The target was an iron transporter from Gammaproteobacteria, possibly a single domain of it.

Target sequence: MHGMEINAVYIQPVLMAPMLPGMGEADIHLEADIHATKDNQHGFGEGAWIPYLTISYTISKADGSWSTMGTFMPMSASDGPHYASNIKLDGVGKYQVSYHIDPPPRAGYYRHTDKETGVAKWWTPIDLTWNFTYLGYGKKGGY

Starting binder sequence: RFDIYRVARFARRRARRRARRGRFRPRRADRRYYLYRFRIRPRGRREVYTIYAAVDRDGEVAEAYSEVGGRRRVFPSSPDDDLDVNEDDFDVTE

The two are predicted to dock like this:
């Protein structure tokens, strides 16, 4: 999609600096893992992390009983840079998550437009959706 | 990095197919989910990925994940996941 591969993944909550209020009461560390594909037209080499994205998320239970929203922060980990947030869920169950992704100019990122060094126009905002079943970390009765 | 996401999508598809057919029942039925384990190598790559897929009693994949050192990386599903999967890109050991 637009010279990018956009993936969702989560792990257990992590410690970050700065630690903002509420981050310590999380159930998951949810990531948007976004890297350039071979056909990227914005000057990123294959596999390069895409910087300056503005990413918001909405998470809801499939039964409609609960929802939350927020924004991802850019951060570094031992396996490279990514966008993520620590997130408190509403217990075990089925969830849907949507990402809303704005292109880099929203965060003040420039592009060249001249014939010799220019890159393609940026895409319009992207909306992507995933489903997951949260089973609780280490809780008996999952598997 | 890209490989593990593709591998996870492939693992989900394969787990769903096994559960629907009923030929390979999971070993354990005393939990809410049956757990499949796949060892998958993308063709042209040396690395083998281990993906676990937890399947409910209706044959739907509840969770697909990898695990290293007690840390579980969980891969949510997309409605378009099956459109991205070419089974010829992968070698599987059971």
């Amino acid at each position: 999609m637009h010279g990018m591969e956009i993936n969702a993944v989560y792990i257990q909550p992590v410690l970050m600096a700065p630690m903002l209020p509420g981050m310590g009461e999380a159930d998951i560390h949810l990531e948007a893992d976004i890297h350039a594909t071979k056909d990227n037209q914005h000057g990123f080499g294959e596999g390069a992390w895409i910087p300056y994205l503005t990413i918001s998320y909405t998470i809801s239970k499939a039964d409609g009983s609960w929802s939350t929203m927020g924004t991802f922060m850019p951060m570094s980990a031992s396996d490279g840079p990514h966008y993520a947030s620590n997130i408190k869920l509403d217990g075990v169950g089925k969830y849907q998550v949507s990402y809303h992704i704005d292109p880099p100019p929203r965060a003040g990122y420039y592009r060249h437009t001249d014939k010799e060094t220019g890159v393609a126009k940026w895409w319009t905002p992207i909306d992507l959706t995933w489903n997951f079943t949260y089973l609780g970390y280490g809780k008996k009765g999952g598997y | 990095r890209f490989d593990i996401y593709r591998v996870a999508r492939f693992a989900r598809r394969r787990a769903r197919r096994r559960a629907r057919r009923g030929r390979f029942r999971p070993r354990r039925a005393d939990r809410r989910y049956y757990l499949y384990r796949f060892r998958i190598r993308p063709r042209g790559r040396r690395e083998v990925y281990t993906i676990y897929a937890a399947v409910d009693r209706d044959g739907e994949v509840a969770e697909a994940y990898s695990e290293v050192g007690g840390r579980r990386r969980v891969f949510p599903s997309s409605p378009d996941d099956d459109l991205d999967v070419n089974e010829d890109d992968f070698d599987v050991t059971e």

All structures and binding effects reported here were computed, and none came from measurement.

Trial 1 combined the binder mutations Y5L, R31L and R72E, which were predicted to hurt binding severely. The variant could not be placed reliably on the target. In the starting design, Y5 of the first helix lay against target N7, V9 and D33 and hydrogen-bonded to D33, while loop residue R31 bonded to the backbone of target Y143. Leucine side chains could supply neither bond, a plausible source of the loss. R72 had only grazed the target.

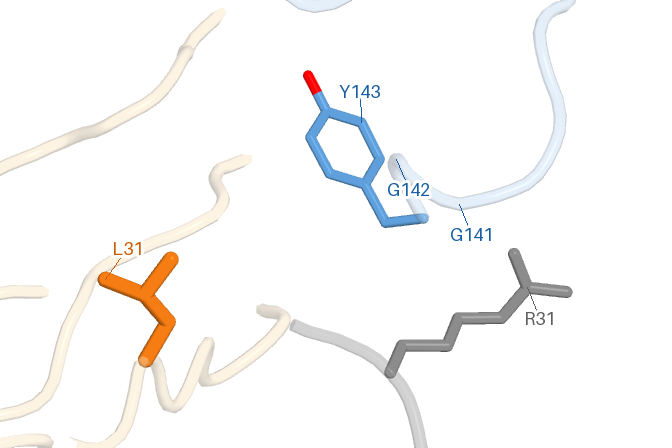
R31L beside target G141, G142 and Y143, overlaid on the earlier design's pose, with the old side chain gray, the new one orange and target residues blue. Throughout, dashed lines are the polar contacts of just the one model drawn; the text follows the consensus of the predictions, so the two can differ.

With Y5W and P79S in trial 2, the modelled complex seemed far more loosely bound, and its arrangement was uncertain. Binder loop residue P79 had made only marginal contact with target T129 and N131. Suspicion therefore fell on the tryptophan, which is bulkier than tyrosine and lacks the hydroxyl suited to target D33.

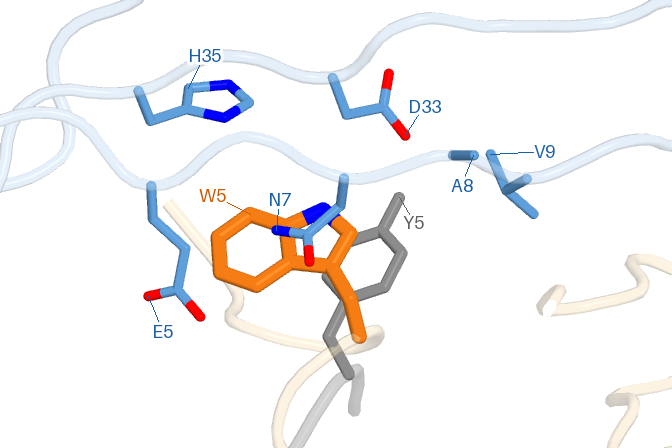
Y5W with target N7, V9, D33 and H35.

When F2Y, E63W and R72T were modelled in trial 3, the complex was greatly destabilized. Binder F2 had rested on target E5, H35 and G47, and E63, in the fourth strand, had touched target L135 and hydrogen-bonded to Y143. Tryptophan may have crowded the latter site, but no dependable structure emerged to show this.

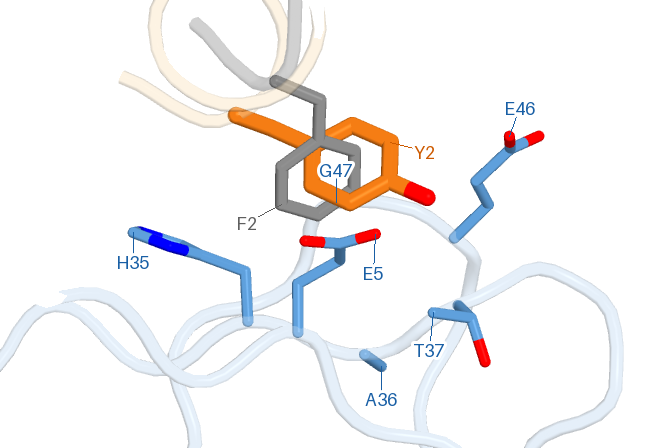
F2Y with target E5, H35 and G47.

In trial 4, the predicted effect of Y65L, F75L and P76N was much for the worse, again without a trustworthy binding mode. Binder Y65 and F75 had covered target Y143 and V9, respectively, and loop residue P76 sat against target A8, Y10, W130 and F132. A polar asparagine probably suited that hydrophobic patch poorly, although the loss of two aromatic rings could also have contributed.

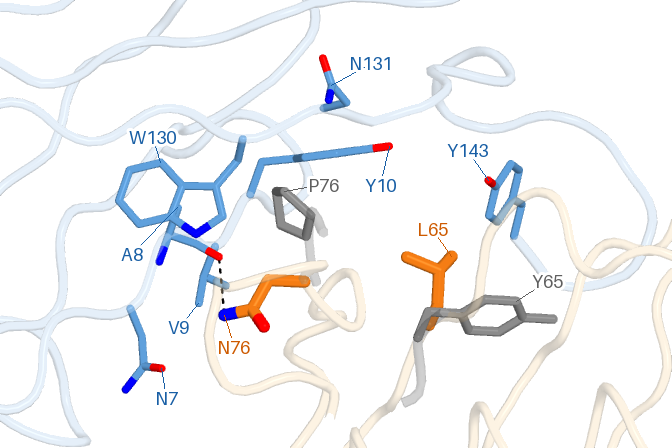
P76N and Y65L with target A8, Y10, W130 and Y143.

The A62L and R71N variant of trial 5 was predicted to bind more strongly than the starting design and became the current lead. In the binder's fourth strand, leucine made firm contact with target T133, which alanine had scarcely reached. In the fifth, N71 hydrogen-bonded to target Q12, where arginine had simply leaned against it. These gains apparently outweighed the loss of contacts from binder R31, E63 and Y65 to target Y143.

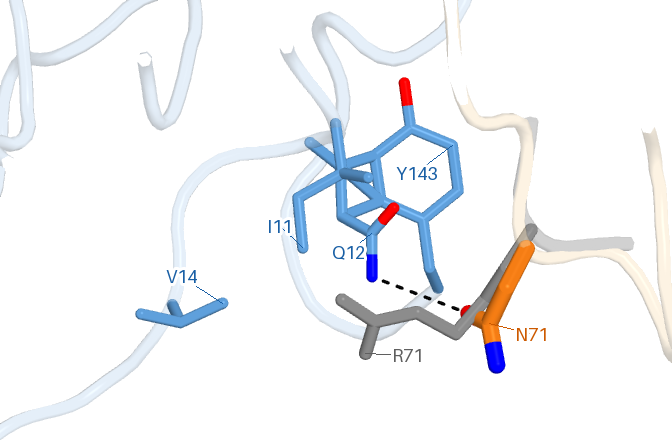
R71N with target I11, Q12 and V14.

Trial 6 introduced F2L, L62R, F75Y and S77H, which together weakened predicted binding. Binder L2 and Y75 kept their predecessors' contacts. R62, however, gave up target T133 and lay against target K94, where the two positive charges probably repelled. H77 retained the backbone pairing with target N131 but lost serine's additional hydrogen bond to that residue.

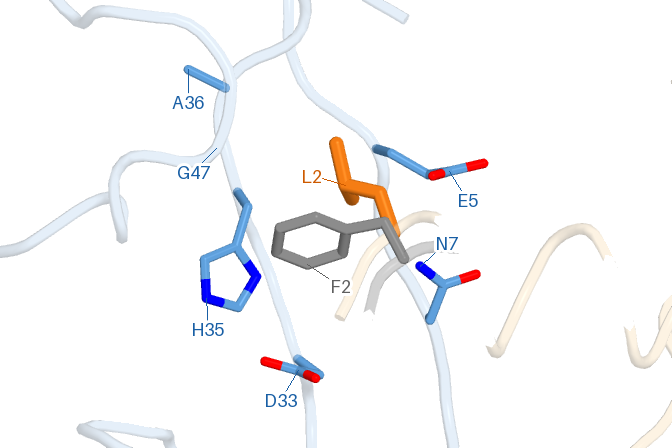
F2L with target E5, D33 and H35.

In trial 7, F2N, Y5M and V74R appeared highly detrimental to binding in the prediction, which settled on no clear complex. Methionine could not reproduce the bond from binder Y5 to target D33, and asparagine removed the ring resting on target E5 and H35. Binder V74 had paired its backbone with target Y10 and nestled against it, a role for which a long, charged arginine may be ill suited.

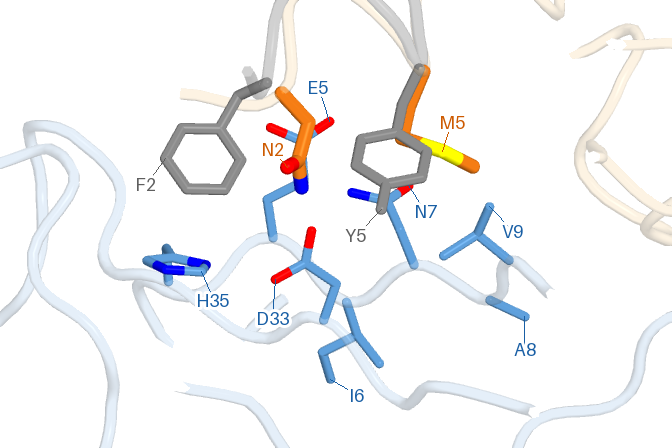
Y5M and F2N overlaid on the earlier pose, with target E5, N7, D33 and H35.

With Y5F, E63D and G70I in trial 8, the computed complex was much looser than the current lead and poorly defined. Phenylalanine differs from tyrosine only by the hydroxyl, again hinting that the bond to target D33 mattered. Yet aspartate also shortened the binder side chain that reached target L135, and isoleucine may have strained the binder loop at G70, which had no stable target contact.

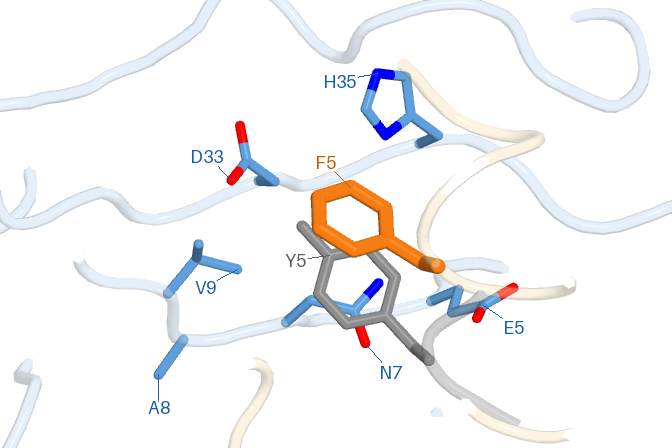
Y5F with target N7, V9 and D33.

Modelling R73Q and V74S in trial 9 sharply destabilized the complex and left the binder's position unresolved. Binder R73 had laid its aliphatic stem over target V9 and I11 and formed salt bridges with target E31 and D79, which neutral glutamine cannot make. Serine offered less nonpolar surface to target Y10 and favors strands less than valine does. Either could have undermined the fifth strand's grip.

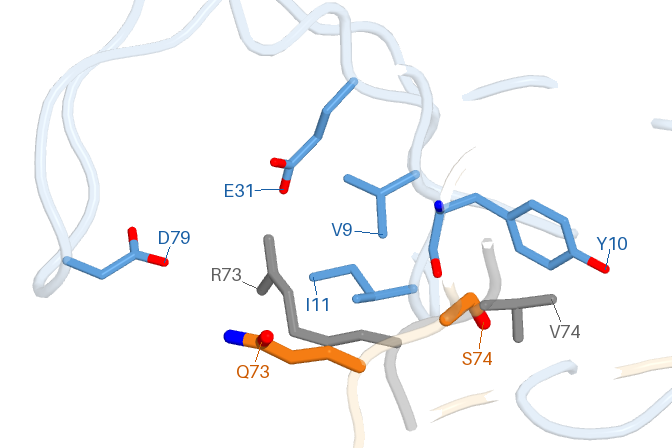
R73Q and V74S overlaid on the earlier pose, with target V9, Y10, I11, E31 and D79.

In trial 10, E63Q, Y65F and the reversion N71R were a predicted improvement and were carried forward. Binder Q63 stayed against target L135 and added hydrogen bonds to target Y10 and the T133 backbone, plausibly because an amide can donate as well as accept them. Binder E60 also gained a salt bridge with target K94. Position 65 had no lasting target contact before or after, and R71 traded the hydrogen bond to target Q12 for simple contact.

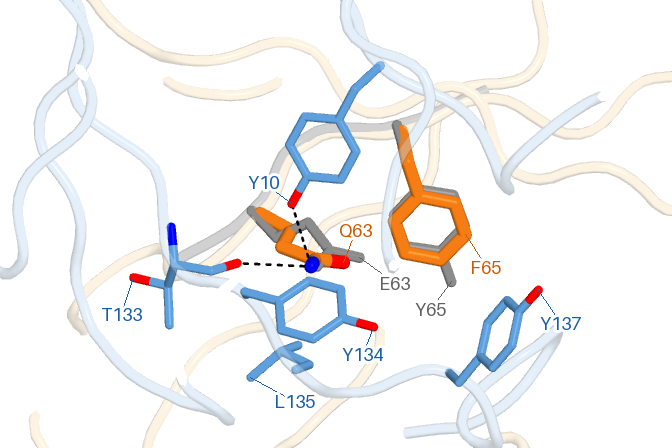
E63Q and Y65F with target Y10, T133 and L135.

The trial 11 variant, carrying F2Y, Q63M, F75L and P76F, was expected to bind far less strongly than the current lead, and its docking was unreliable. Methionine could not maintain the hydrogen bonds of binder Q63. Phenylalanine matched the hydrophobic character of the patch around target W130 and F132 but may have been too bulky. F2Y and F75L, facing target H35 and V9, had each appeared in an earlier large loss.

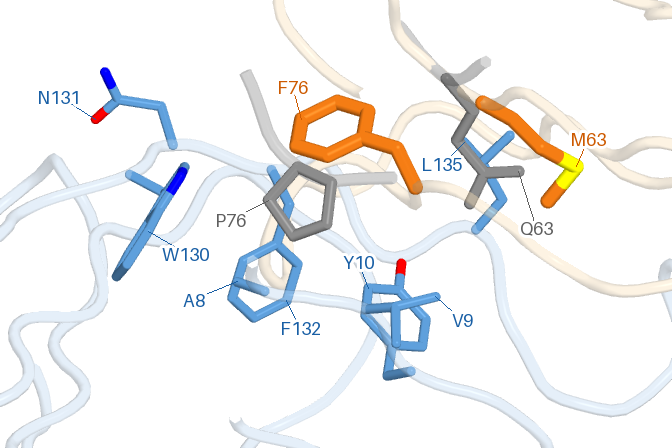
P76F and Q63M overlaid on the earlier pose, with target Y10, W130, F132 and L135.

Trial 12 tested Y33W, L35Y and R72K, which greatly weakened computed binding. In the binder's second strand, Y33 had contacted target L135 and Y143, whereas W33 held neither. Binder Y35 merely brushed target K140, K72 settled against target Y143, and F2 lost contact with target T37. The disengagement of position 33 was a likely contributor, though it was not tested alone.

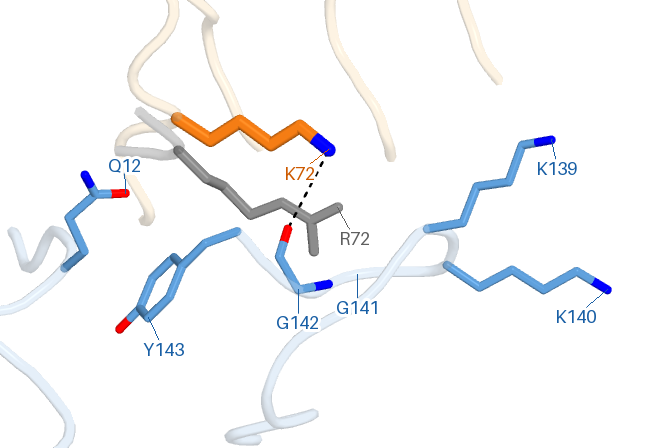
R72K with target Q12, K140 and Y143.

In trial 13, F2R, R27V and A54I were predicted to help binding, and the variant became the current lead. Binder R2 exchanged phenylalanine's contacts around target H35 for a salt bridge with target D33. In the third strand, I54 reached target L135 and Y143, apparently filling space left by alanine, although binder Y33 lost touch with L135. Position 27 made no persistent target contact in either form.

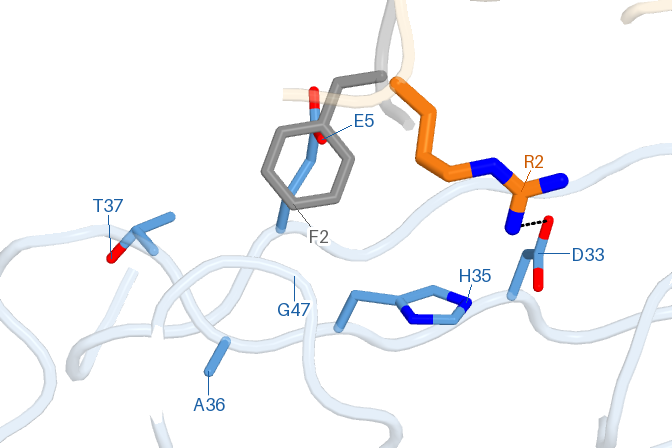
F2R with target E5, D33 and H35.

With Y5Q and Q63I in trial 14, the modelled complex seemed far less tightly bound. Binder Q5 kept contact with target N7 but lost V9 and D33, including the hydrogen bond, suggesting that polarity alone could not replace tyrosine's ring and reach. Binder I63 touched target T133 and L135 but no longer bonded to the T133 backbone. New contacts from binder R72 and R73 evidently did not compensate.

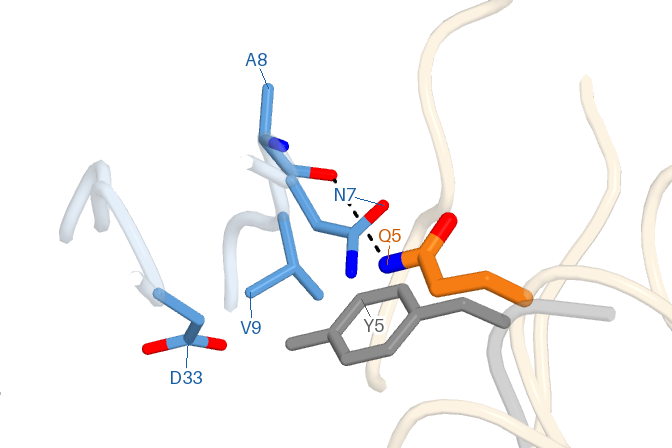
Y5Q with target N7, V9 and D33.

When D58R, Q63E, A64V and P76L were modelled in trial 15, the complex was stabilized, and all four were retained. Binder L76 kept proline's hydrophobic partners and added target V9 and L30. It also formed a backbone hydrogen bond with target A8, consistent with leucine having the amide hydrogen that proline lacks. Asparagine and phenylalanine have it too, so side-chain fit presumably mattered as well. Binder R71 and R72 gained hydrogen bonds to target P13 and Q12, and L62 reached target L135. The restored E63 lost the bond to target T133, while positions 58 and 64 made no regular target contact.

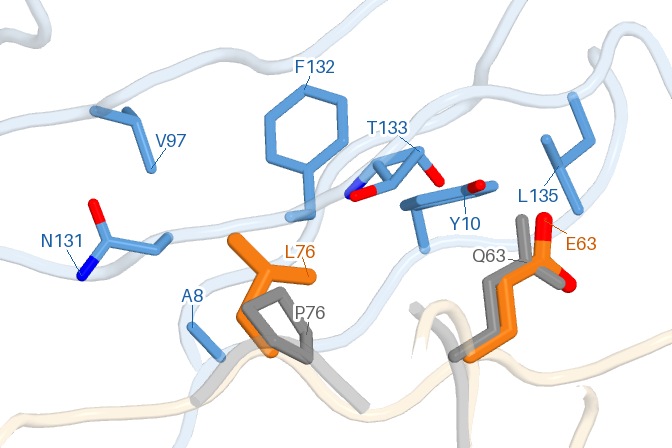
P76L and Q63E with target A8, Y10, F132, T133 and L135.

In trial 16, R1Y, I54Y and E63M were worse for predicted binding. Binder Y1 gained contact with target H35, and M63 stayed on target L135. Binder Y54, however, left target L135 and Y143 to touch K140 and bond to its backbone. Binder L62 also lost L135, and R71 lost target I11 and P13. Tyrosine may have been too large for the space isoleucine had filled.

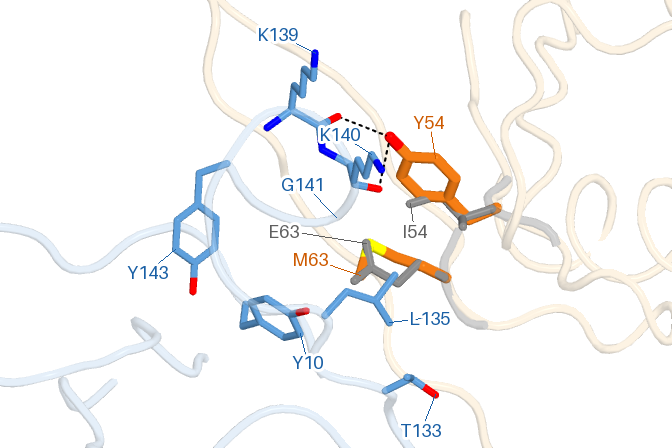
I54Y and E63M with target L135, K140 and Y143.

The R28E, R73K and S77T variant of trial 17 was computed to bind less strongly than the current lead. Binder K73 and T77 preserved the earlier interactions, including the salt bridge to target D79 and the bonds to target N131, and E28 gained contact with target K140. The mutated residues' contacts thus did not explain the decline, though binder R71 lost target I11 and R72 lost target Y137 and Y143.

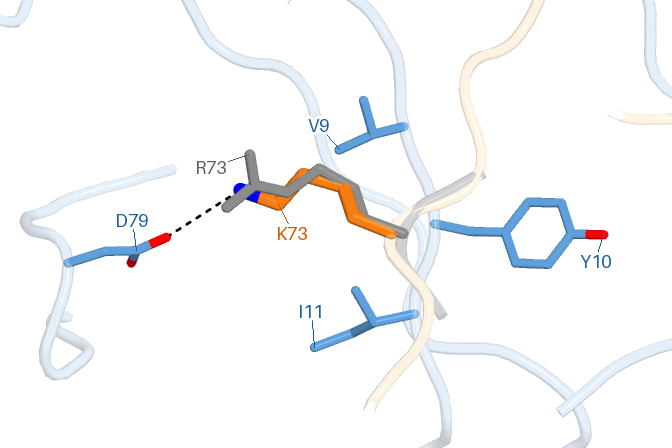
R73K with target V9, I11 and D79.

The best design overall came from trial 15. It had a confidently modelled interface and far better predicted binding than the start, from which it differed by F2R, R27V, A54I, D58R, A62L, A64V, Y65F and P76L.

Final binder sequence: RRDIYRVARFARRRARRRARRGRFRPVRADRRYYLYRFRIRPRGRREVYTIYAIVDRRGEVLEVFSEVGGRRRVFLSSPDDDLDVNEDDFDVTE

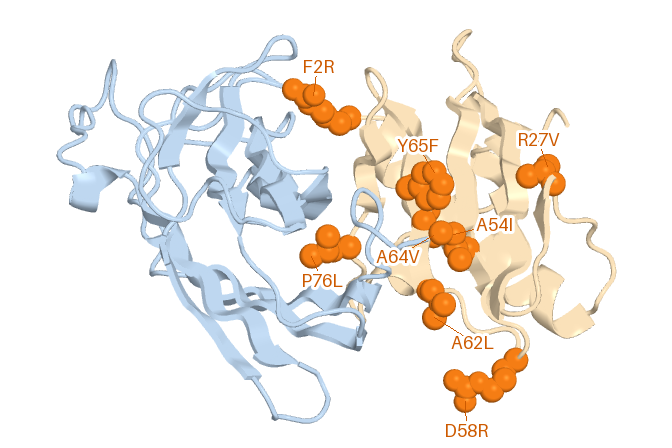
The whole final complex, with the target pale blue, the binder pale orange and side chains differing from the start as orange spheres.

Because mutations always came in groups, the preferences of individual positions remained inferences. The predictions favored a binder whose fifth strand and following loop paired with the target backbone, through V74 to Y10, L76 to A8 and S77 to N131. They favored leucine at binder position 76 for the hydrophobic patch around target W130 and F132, and arginine at 73 to cover target V9 and I11 and pair with D79. On the helix, they favored Y5 bonded to target D33, with every variant that replaced it faring far worse, alongside the untested R9 bridging to target E5. Arginine was accommodated at binder position 2, although in the final model it touched target H35 without its earlier salt bridge.

Around target T133, L135 and Y143, the models favored medium-sized aliphatic residues at binder positions 54 and 62, tyrosine at 33, and glutamate or glutamine at 63, with E60 countering target K94. They disfavored variants with a positive charge beside K94, larger aromatics at binder positions 33, 54, 63 or 76, leucine at 75, or polar residues at 74 or 76.